Scientist: The target is a DUF4148 domain-containing protein from Paraburkholderia.

Target sequence: MQRQSIKTASLSFGVALVVATSAHAAPDYADLACQAEAHSAQAIARDRDAGVSKESELRKIMLESEQMPYETAMRARAELPAFVNGLYGKYANVPATDVYPKYLAYCRGQLAKGRGAQ

Starting minibinder sequence: MKKLSLLMALFAIAIYLVKGKPKKAMKAAKKAKFEDKEDKKALKKLIKKLIKMIENDDDDDDIFDAAEEIEKFLLKLLKKLEKQ

Predicted complex (target, then binder):
């Protein structure tokens, strides 16, 4: 199961009760993925501020996505290049330290939207 | 800063674990370029443990514990990269 995950979704429901008694929290890998992406966005903004060209950042993203599984690669290719283009254009004046919390809130909003549809 | 590659790999690992595909998470961990090879070895070991427990249909509580160990380790790696 992806979802079957083995019980990851079921586990979240049942584990919430257990966590109240045992201090174990169900794993939240989706939120971890948001954190990893937010750190990536901040790293891109730091590269921008260090003078790395937009084209070089886009090339890094494309090369790394080739090492990713298809579904994850397609998400990265759909979302991260648009964010690079924004960080070098419309949001060029957003300090790198603000990029992490802004992207994290965006990603968590998308995650909450997906969870509501389940 | 050359940490983008590892961050994208950690993203991929997390997504595969969300999707219940720990074998693909293992492939992503094997391809990741860790600065500290002990971190790579530790992560692979944790994912392998989870895979074996699922294949053996181990107790749900033990599977939860193994999955939580992976989550905690991934958070530690993210914090380590944040400090750099």
């Amino acid at each position: 199961m992806q979802r079957q995950s083995i019980k990851t979704a079921s586990l979240s429901f049942g584990v919430a009760l257990v966590v109240a008694t045992s201090a174990h929290a169900a794993p939240d890998y989706a939120d971890l993925a948001c954190q990893a992406e937010a750190h990536s966005a901040q790293a891109i903004a730091r590269d921008r501020d260090a003078g790395v060209s937009k084209e070089s950042e886009l090339r890094k993203i494309m090369l790394e996505s080739e090492q990713m599984p298809y579904e994850t690669a397609m998400r990265a290719r759909a979302e991260l290049p648009a964010f690079v283009n924004g960080l070098y254009g419309k949001y060029a004046n957003v300090p790198a330290t603000d990029v992490y919390p802004k992207y994290l809130a965006y990603c968590r909003g998308q995650l909450a939207k997906g969870r509501g549809a389940q | 800063m050359k940490k983008l590659s590892l961050l994208m790999a950690l993203f991929a690992i997390a997504i595969y674990l969300v999707k219940g595909k720990p074998k693909k998470a293992m492939k992503a961990a094997k391809k990741a370029k860790f600065e500290d090879k002990e971190d790579k070895k530790a992560l692979k070991k944790l994912i392998k443990k989870l895979i074996k427990m699922i294949e053996n249909d181990d107790d749900d509580d033990d599977i939860f514990d193994a999955a939580e160990e992976i989550e905690k380790f991934l958070l530690k790696l993210l914090k380590k990269l944040e400090k750099q």

Colleague: All structures and binding effects here are computed, and would need experiments to confirm them.

Scientist: Do K31A and A67L in the binder weaken its interaction with the target?

Colleague: Yes, they weaken the predicted interaction. Binder A67, in helix 4, rests against target P27 and makes a backbone hydrogen bond to target Y29, while binder K31 only grazes target Q67. The candidate has no reliable bound arrangement. Leucine may crowd that close approach, but either mutation could be responsible. The starting sequence remains the working design.

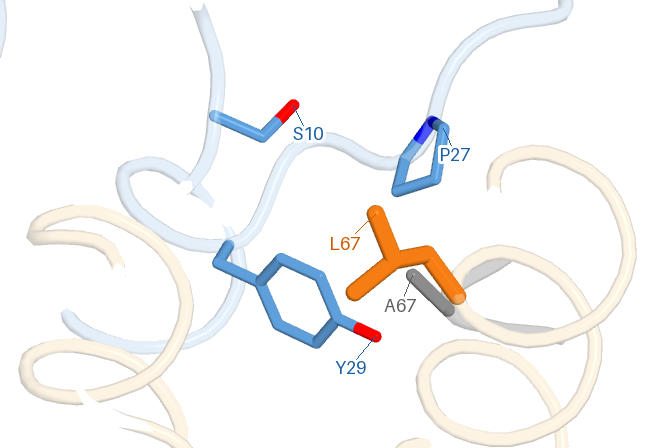
Binder A67L beside target P27 and Y29, with the old side chain gray, the new one orange and target residues blue. Throughout, dashed lines are the polar contacts of just the one model drawn; only those that persist from model to model count as bonds in the text.

Scientist: How would you categorise A12V with A14L: affinity-enhancing, reducing or neutral?

Colleague: Strongly affinity-enhancing, by prediction. In binder helix 1, V12 keeps the contact with target T72 and adds R75, while L14 keeps target Y29 and A33 and adds L32. The larger hydrophobic groups plausibly fill space that alanine leaves empty. The binder also shifts, gaining some contacts and losing others, including its S5 hydrogen bond to target E64. Both mutations enter the working design, with their separate contributions unknown.

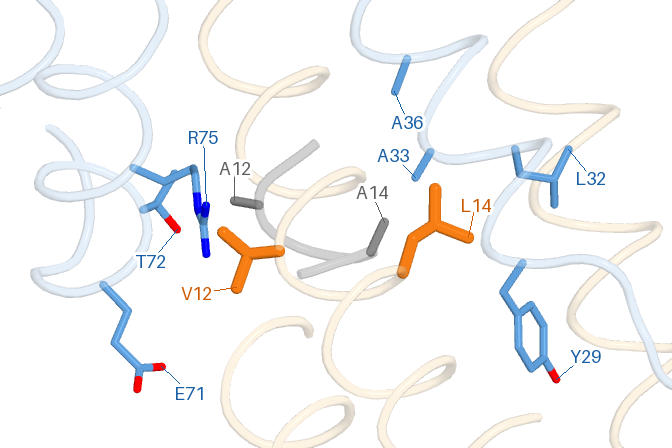
Binder A12V and A14L with target Y29, L32, A33, T72 and R75.

Scientist: Is L4M worth pursuing for binding?

Colleague: No, it is predicted to bind far worse. Binder L4 nestles against target S40 and A43, whereas methionine only brushes target E64. The binder moves, and its M1 and K33 lose contacts too. Leucine's branched shape seems to fit here better than an equally nonpolar but more flexible chain, so L4 stays.

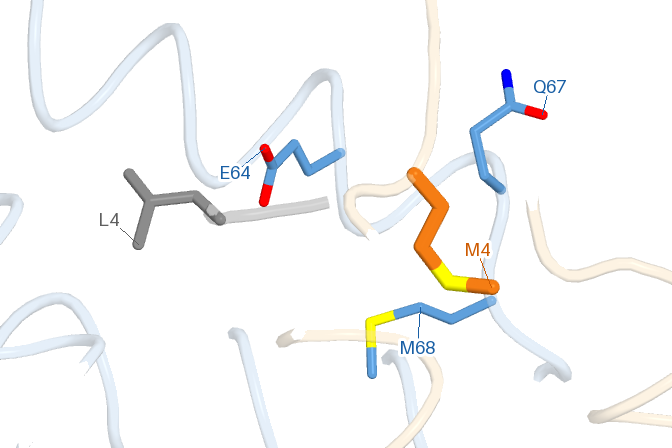
Binder L4M near target E64, Q67 and M68, with the old binder overlaid on the new pose.

Scientist: In short, what is the expected effect of L7T with E68T?

Colleague: They are expected to diminish binding greatly. Binder L7 lies against target H39 and S40, while binder E68 hardly reaches target P27. The candidate cannot be placed with confidence. Shortening L7 to a polar residue may remove useful packing, although the pair doesn't isolate that effect.

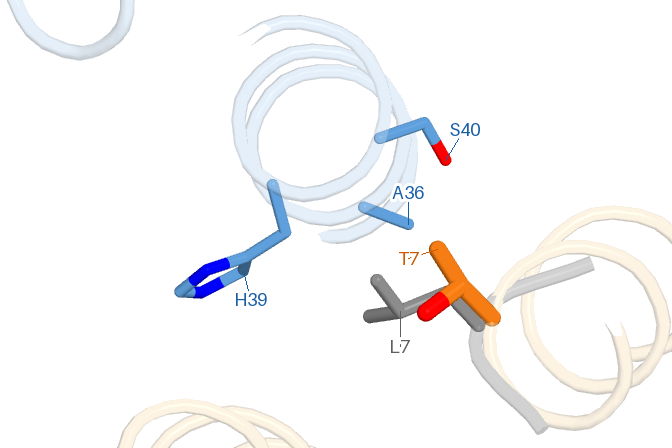
Binder L7T with target A36, H39 and S40.

Scientist: Do V12I, L50E and F64V weaken the interaction?

Colleague: No, the modelled interaction is essentially unaffected. Binder I12 meets target T72 and R75 just as valine does, and position 50 has no lasting contact either way. Binder F64 leans on target H24, whereas V64 only skims H24 and P27. Binder M1 also loses its contacts. With no net gain, the working design stands.

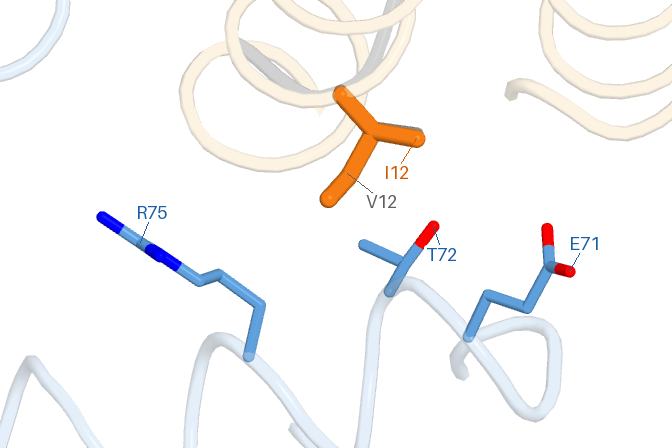
Binder V12I with target E71, T72 and R75.

Scientist: Which category fits L7I with A9I?

Colleague: Strongly affinity-reducing in the prediction, with no dependable pose. In the working design, L7 meets target H39 and S40, and binder A9 just reaches target T72. Isoleucine branches nearer the backbone than leucine and is much bulkier than alanine, so a poor fit at either site is plausible.

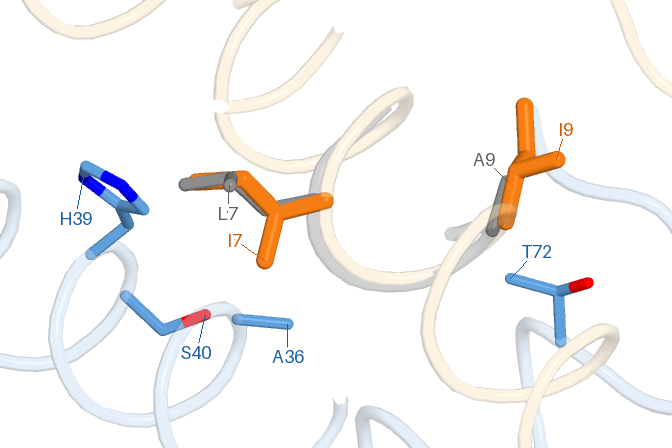
Binder L7I and A9I with target A36, H39, S40 and T72.

Scientist: Is the candidate with K21Y and K33Y worth pursuing?

Colleague: No, its computed binding is far worse. Both lysines sit in binder loops: K33 hydrogen-bonds to the backbone of target Q67, while K21 has no consistent partner on the target. Losing that bond could matter, but the candidate's placement is too uncertain to say what either tyrosine does.

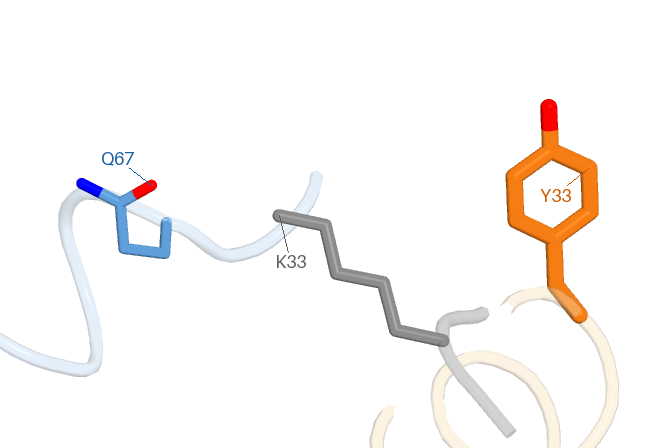
Binder K33Y near target Q67, with the candidate overlaid on the earlier design's pose.

Scientist: What effect should I expect from K21I alone?

Colleague: Expect a large loss of binding, again without a trustworthy pose. The contacts don't explain it, since binder K21 makes no stable one with the target. Both tyrosine and isoleucine replace a charge with a more hydrophobic group, so this loop may need a polar residue. K21 stays.

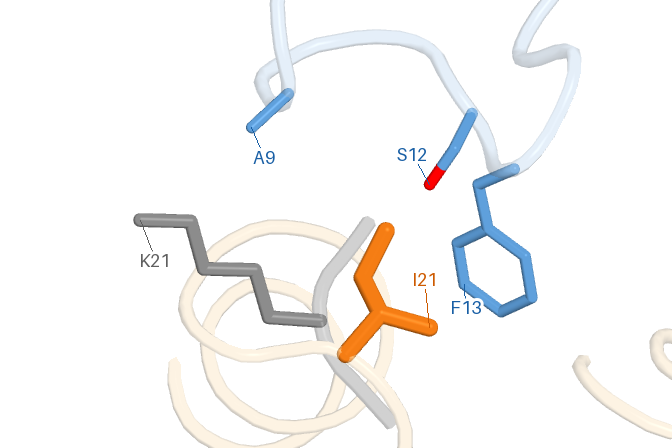
Binder K21I with target A9, S12 and F13, with the candidate overlaid on the earlier design's pose.

Scientist: Does L75K weaken the interaction?

Colleague: No, the predicted interaction tightens. In binder helix 4, lysine touches target L32 as leucine does. Its hydrocarbon stem may preserve that packing while its charged tip reaches water. The pose also shifts, bringing binder S5 against target M68 and taking binder M1 away from target K60 and E64, so the benefit may be indirect. L75K joins the working design.

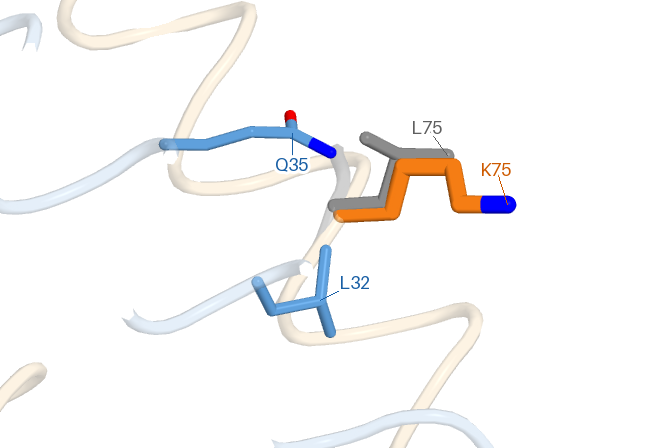
Binder L75K with target L32 and Q35.

Scientist: How do you classify D61L with L74R?

Colleague: As sharply reducing predicted affinity. Both sit in binder helix 4, where D61 has no persistent target contact and L74 lightly touches target L32. No convincing complex emerges. Exchanging charged and hydrophobic character at these sites might disturb the binder's own helix packing, but their sparse target contacts offer little explanation.

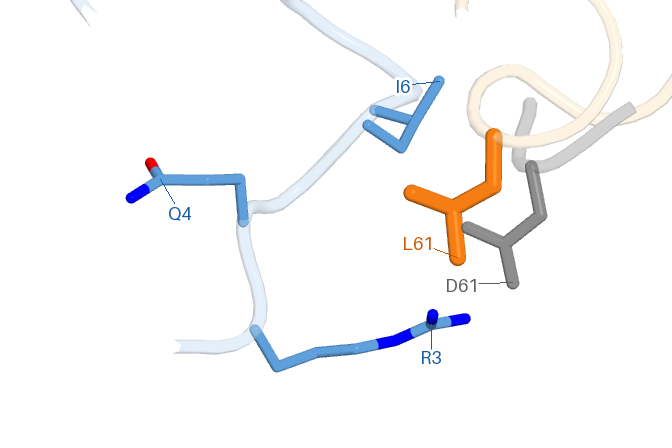
Binder D61L with target R3, Q4 and I6, with the candidate overlaid on the earlier design's pose.

Scientist: Are S5Q, K31E and F64G together worth pursuing?

Colleague: Yes, that candidate is predicted to bind better. Binder Q5 keeps the contact with target M68, and binder E31 the one with target P69. Binder G64 gives up phenylalanine's contacts with target A25, A26 and P27. Elsewhere, binder M8 gains target M68, while binder L7 loses target S40. A better fit around M68 may outweigh the losses, though no single mutation can take the credit. All three are carried forward.

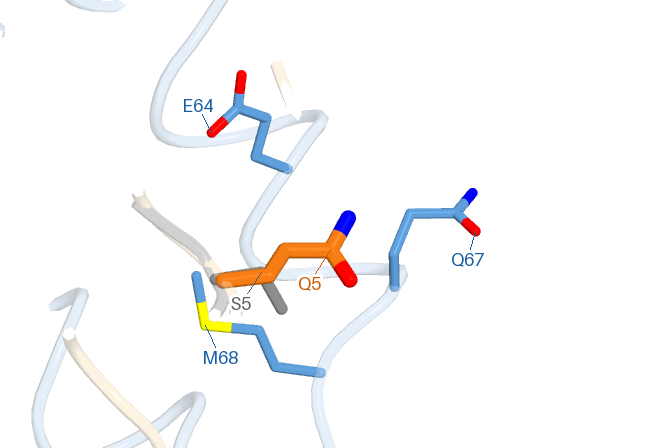
Binder S5Q with target E64, Q67 and M68.

Scientist: Briefly, what should M1S, I54V and E68H do to binding?

Colleague: They are expected to have essentially no effect. Binder position 1 trades contact with target K60 for a backbone hydrogen bond to target E64, and position 54 stays out of the interface. Unlike glutamate, binder H68 settles against target A25, A26 and P27, hydrogen-bonding to the A25 backbone. Binder K33 also bonds to the backbone of target Q67. These bonds may merely replace ones made with water, and the working design is unchanged.

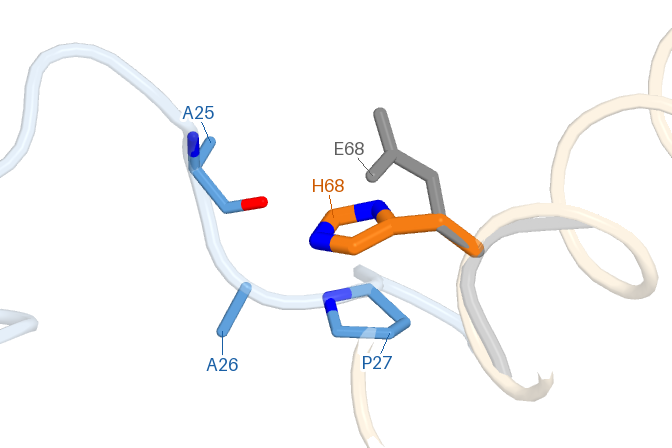
Binder E68H with target A25, A26 and P27, with the old binder overlaid on the new pose.

Scientist: Does A9R weaken the interaction?

Colleague: Yes, the modelled interaction is much weaker. Binder A9 only grazes target T72, whereas arginine lies against target P69, and binder M8 gains target T72. Those added contacts don't account for the loss. Since the isoleucine candidate also fares badly, this position may need a small side chain.

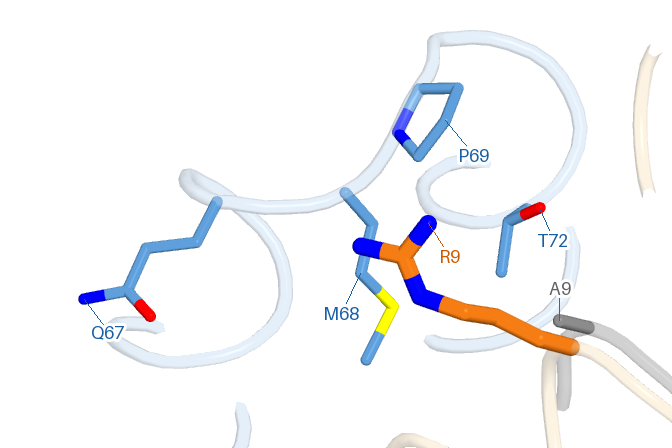
Binder A9R with target Q67, M68, P69 and T72.

Scientist: Where do K3R, I15A and K33R fall: enhancing, reducing or neutral?

Colleague: Affinity-reducing, as computed. Binder R3 leaves a positive charge near target R46, just as lysine does, and position 33 stays in marginal contact with target Q67. The clearest change is that binder I15 reaches target V18 and alanine does not. That lost hydrophobic contact is a likely cause, though not an isolated one.

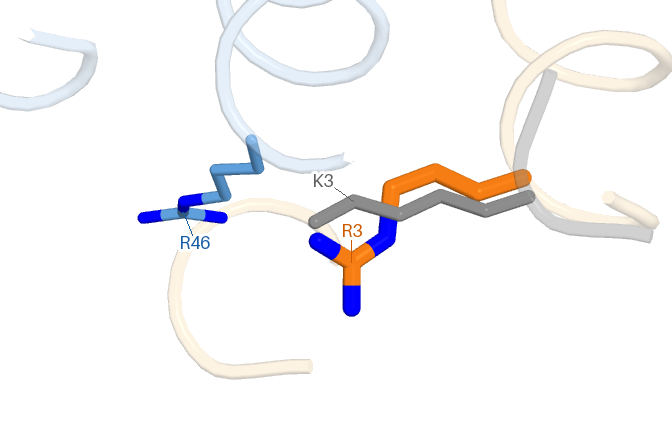
Binder K3R beside target R46.

Scientist: Is the combination of L4F, L7E and A9K worth taking further?

Colleague: No, predicted binding is far worse, and no pose is credible. Binder L4 and L7 normally cover target S40 and H39, with binder A9 at the edge of target T72. Adding an aromatic ring and two charges probably spoils the fit of helix 1, in keeping with the earlier candidates at these positions.

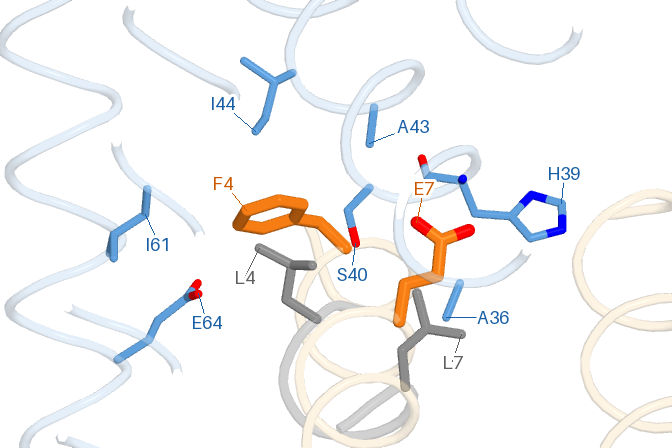
Binder L4F and L7E with target A36, H39, S40, A43 and I44.

Scientist: For my report, what is the expected effect of L7V, L14W and I70V?

Colleague: They are expected to diminish binding severely. Binder L7 contacts target H39, binder L14 fits among target Y29, L32 and A33, and binder I70 also meets Y29. The candidate has no well-defined placement. Tryptophan may overfill its site while the valines leave gaps, so staying hydrophobic appears insufficient.

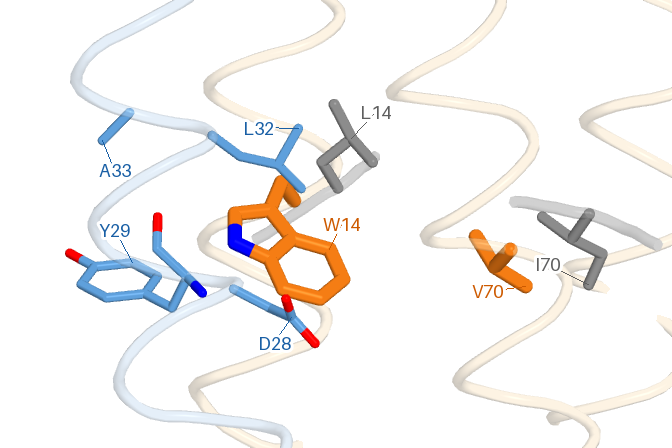
Binder L14W and I70V with target D28, Y29, L32 and A33.

Scientist: Do L17K, E31T and E71Q weaken the interaction?

Colleague: Yes, greatly, according to the prediction. Binder L17 and E71 both touch target Y29, and binder E31 touches target P69. The new contacts are unclear because the pose is unreliable. Putting lysine into the hydrophobic packing around Y29 is one plausible cause.

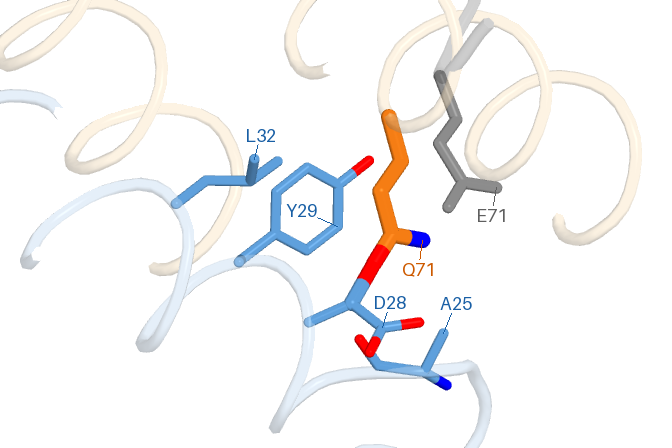
Binder E71Q with target A25, D28, Y29 and L32.

Scientist: How would you categorise L74Q?

Colleague: As affinity-reducing in the prediction. Glutamine brushes target L32 much as leucine does, but binder E71 loses target Y29 and binder L78 loses target L32. L74 may help hold helix 4 in position, which would also fit the result for the candidate containing L74R. Leucine stays.

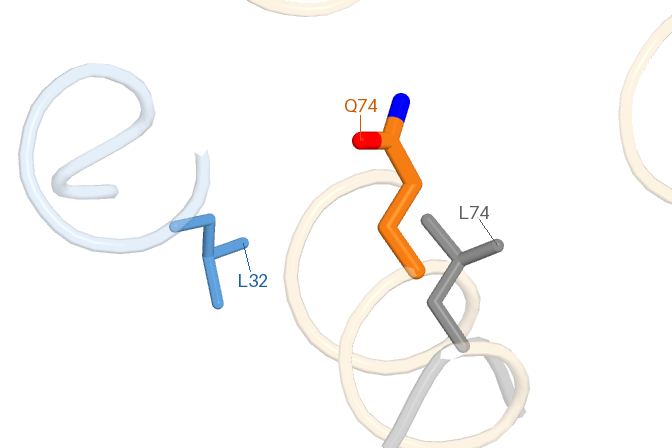
Binder L74Q beside target L32.

Scientist: Which design is best overall?

Colleague: The working design carrying S5Q, A12V, A14L, K31E, F64G and L75K. It is predicted to bind far better than the start, with a confidently modelled interface.

Final sequence: MKKLQLLMALFVILIYLVKGKPKKAMKAAKEAKFEDKEDKKALKKLIKKLIKMIENDDDDDDIGDAAEEIEKFLKKLLKKLEKQ

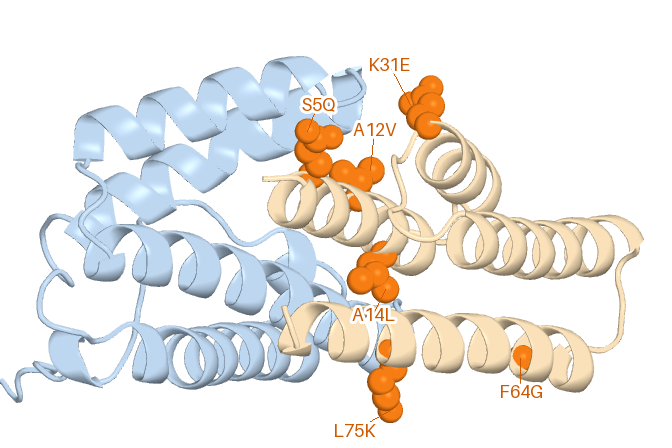
The whole final complex, with the target pale blue, the binder pale orange and side chains that differ from the start as orange spheres.

Scientist: What does this target want from a binder?

Colleague: The predictions favor a closely fitted hydrophobic face on helix 1. Binder L14, L17 and V18 gather around target Y29, and binder M8, F11 and V12 around target R75. Binder I15 meets target V18, and binder Y16 hydrogen-bonds to target E71. Medium-sized aliphatic residues are favored at binder positions 12 and 14 as a pair, and leucine at 4 and probably 7, facing target S40 and H39.

Helix 4 adds support, with binder A67, I70 and E71 at target Y29, and binder K75 and L78 at target L32. Lysine is preferred to leucine at 75, while the aromatic ring at 64 appears dispensable.

The predictions argue against bulk at binder position 9, and less directly against leucine at 67 or tryptophan at 14. They also disfavor a polar replacement for binder L74 or a hydrophobic one for binder K21, even though those residues have little or no contact with the target.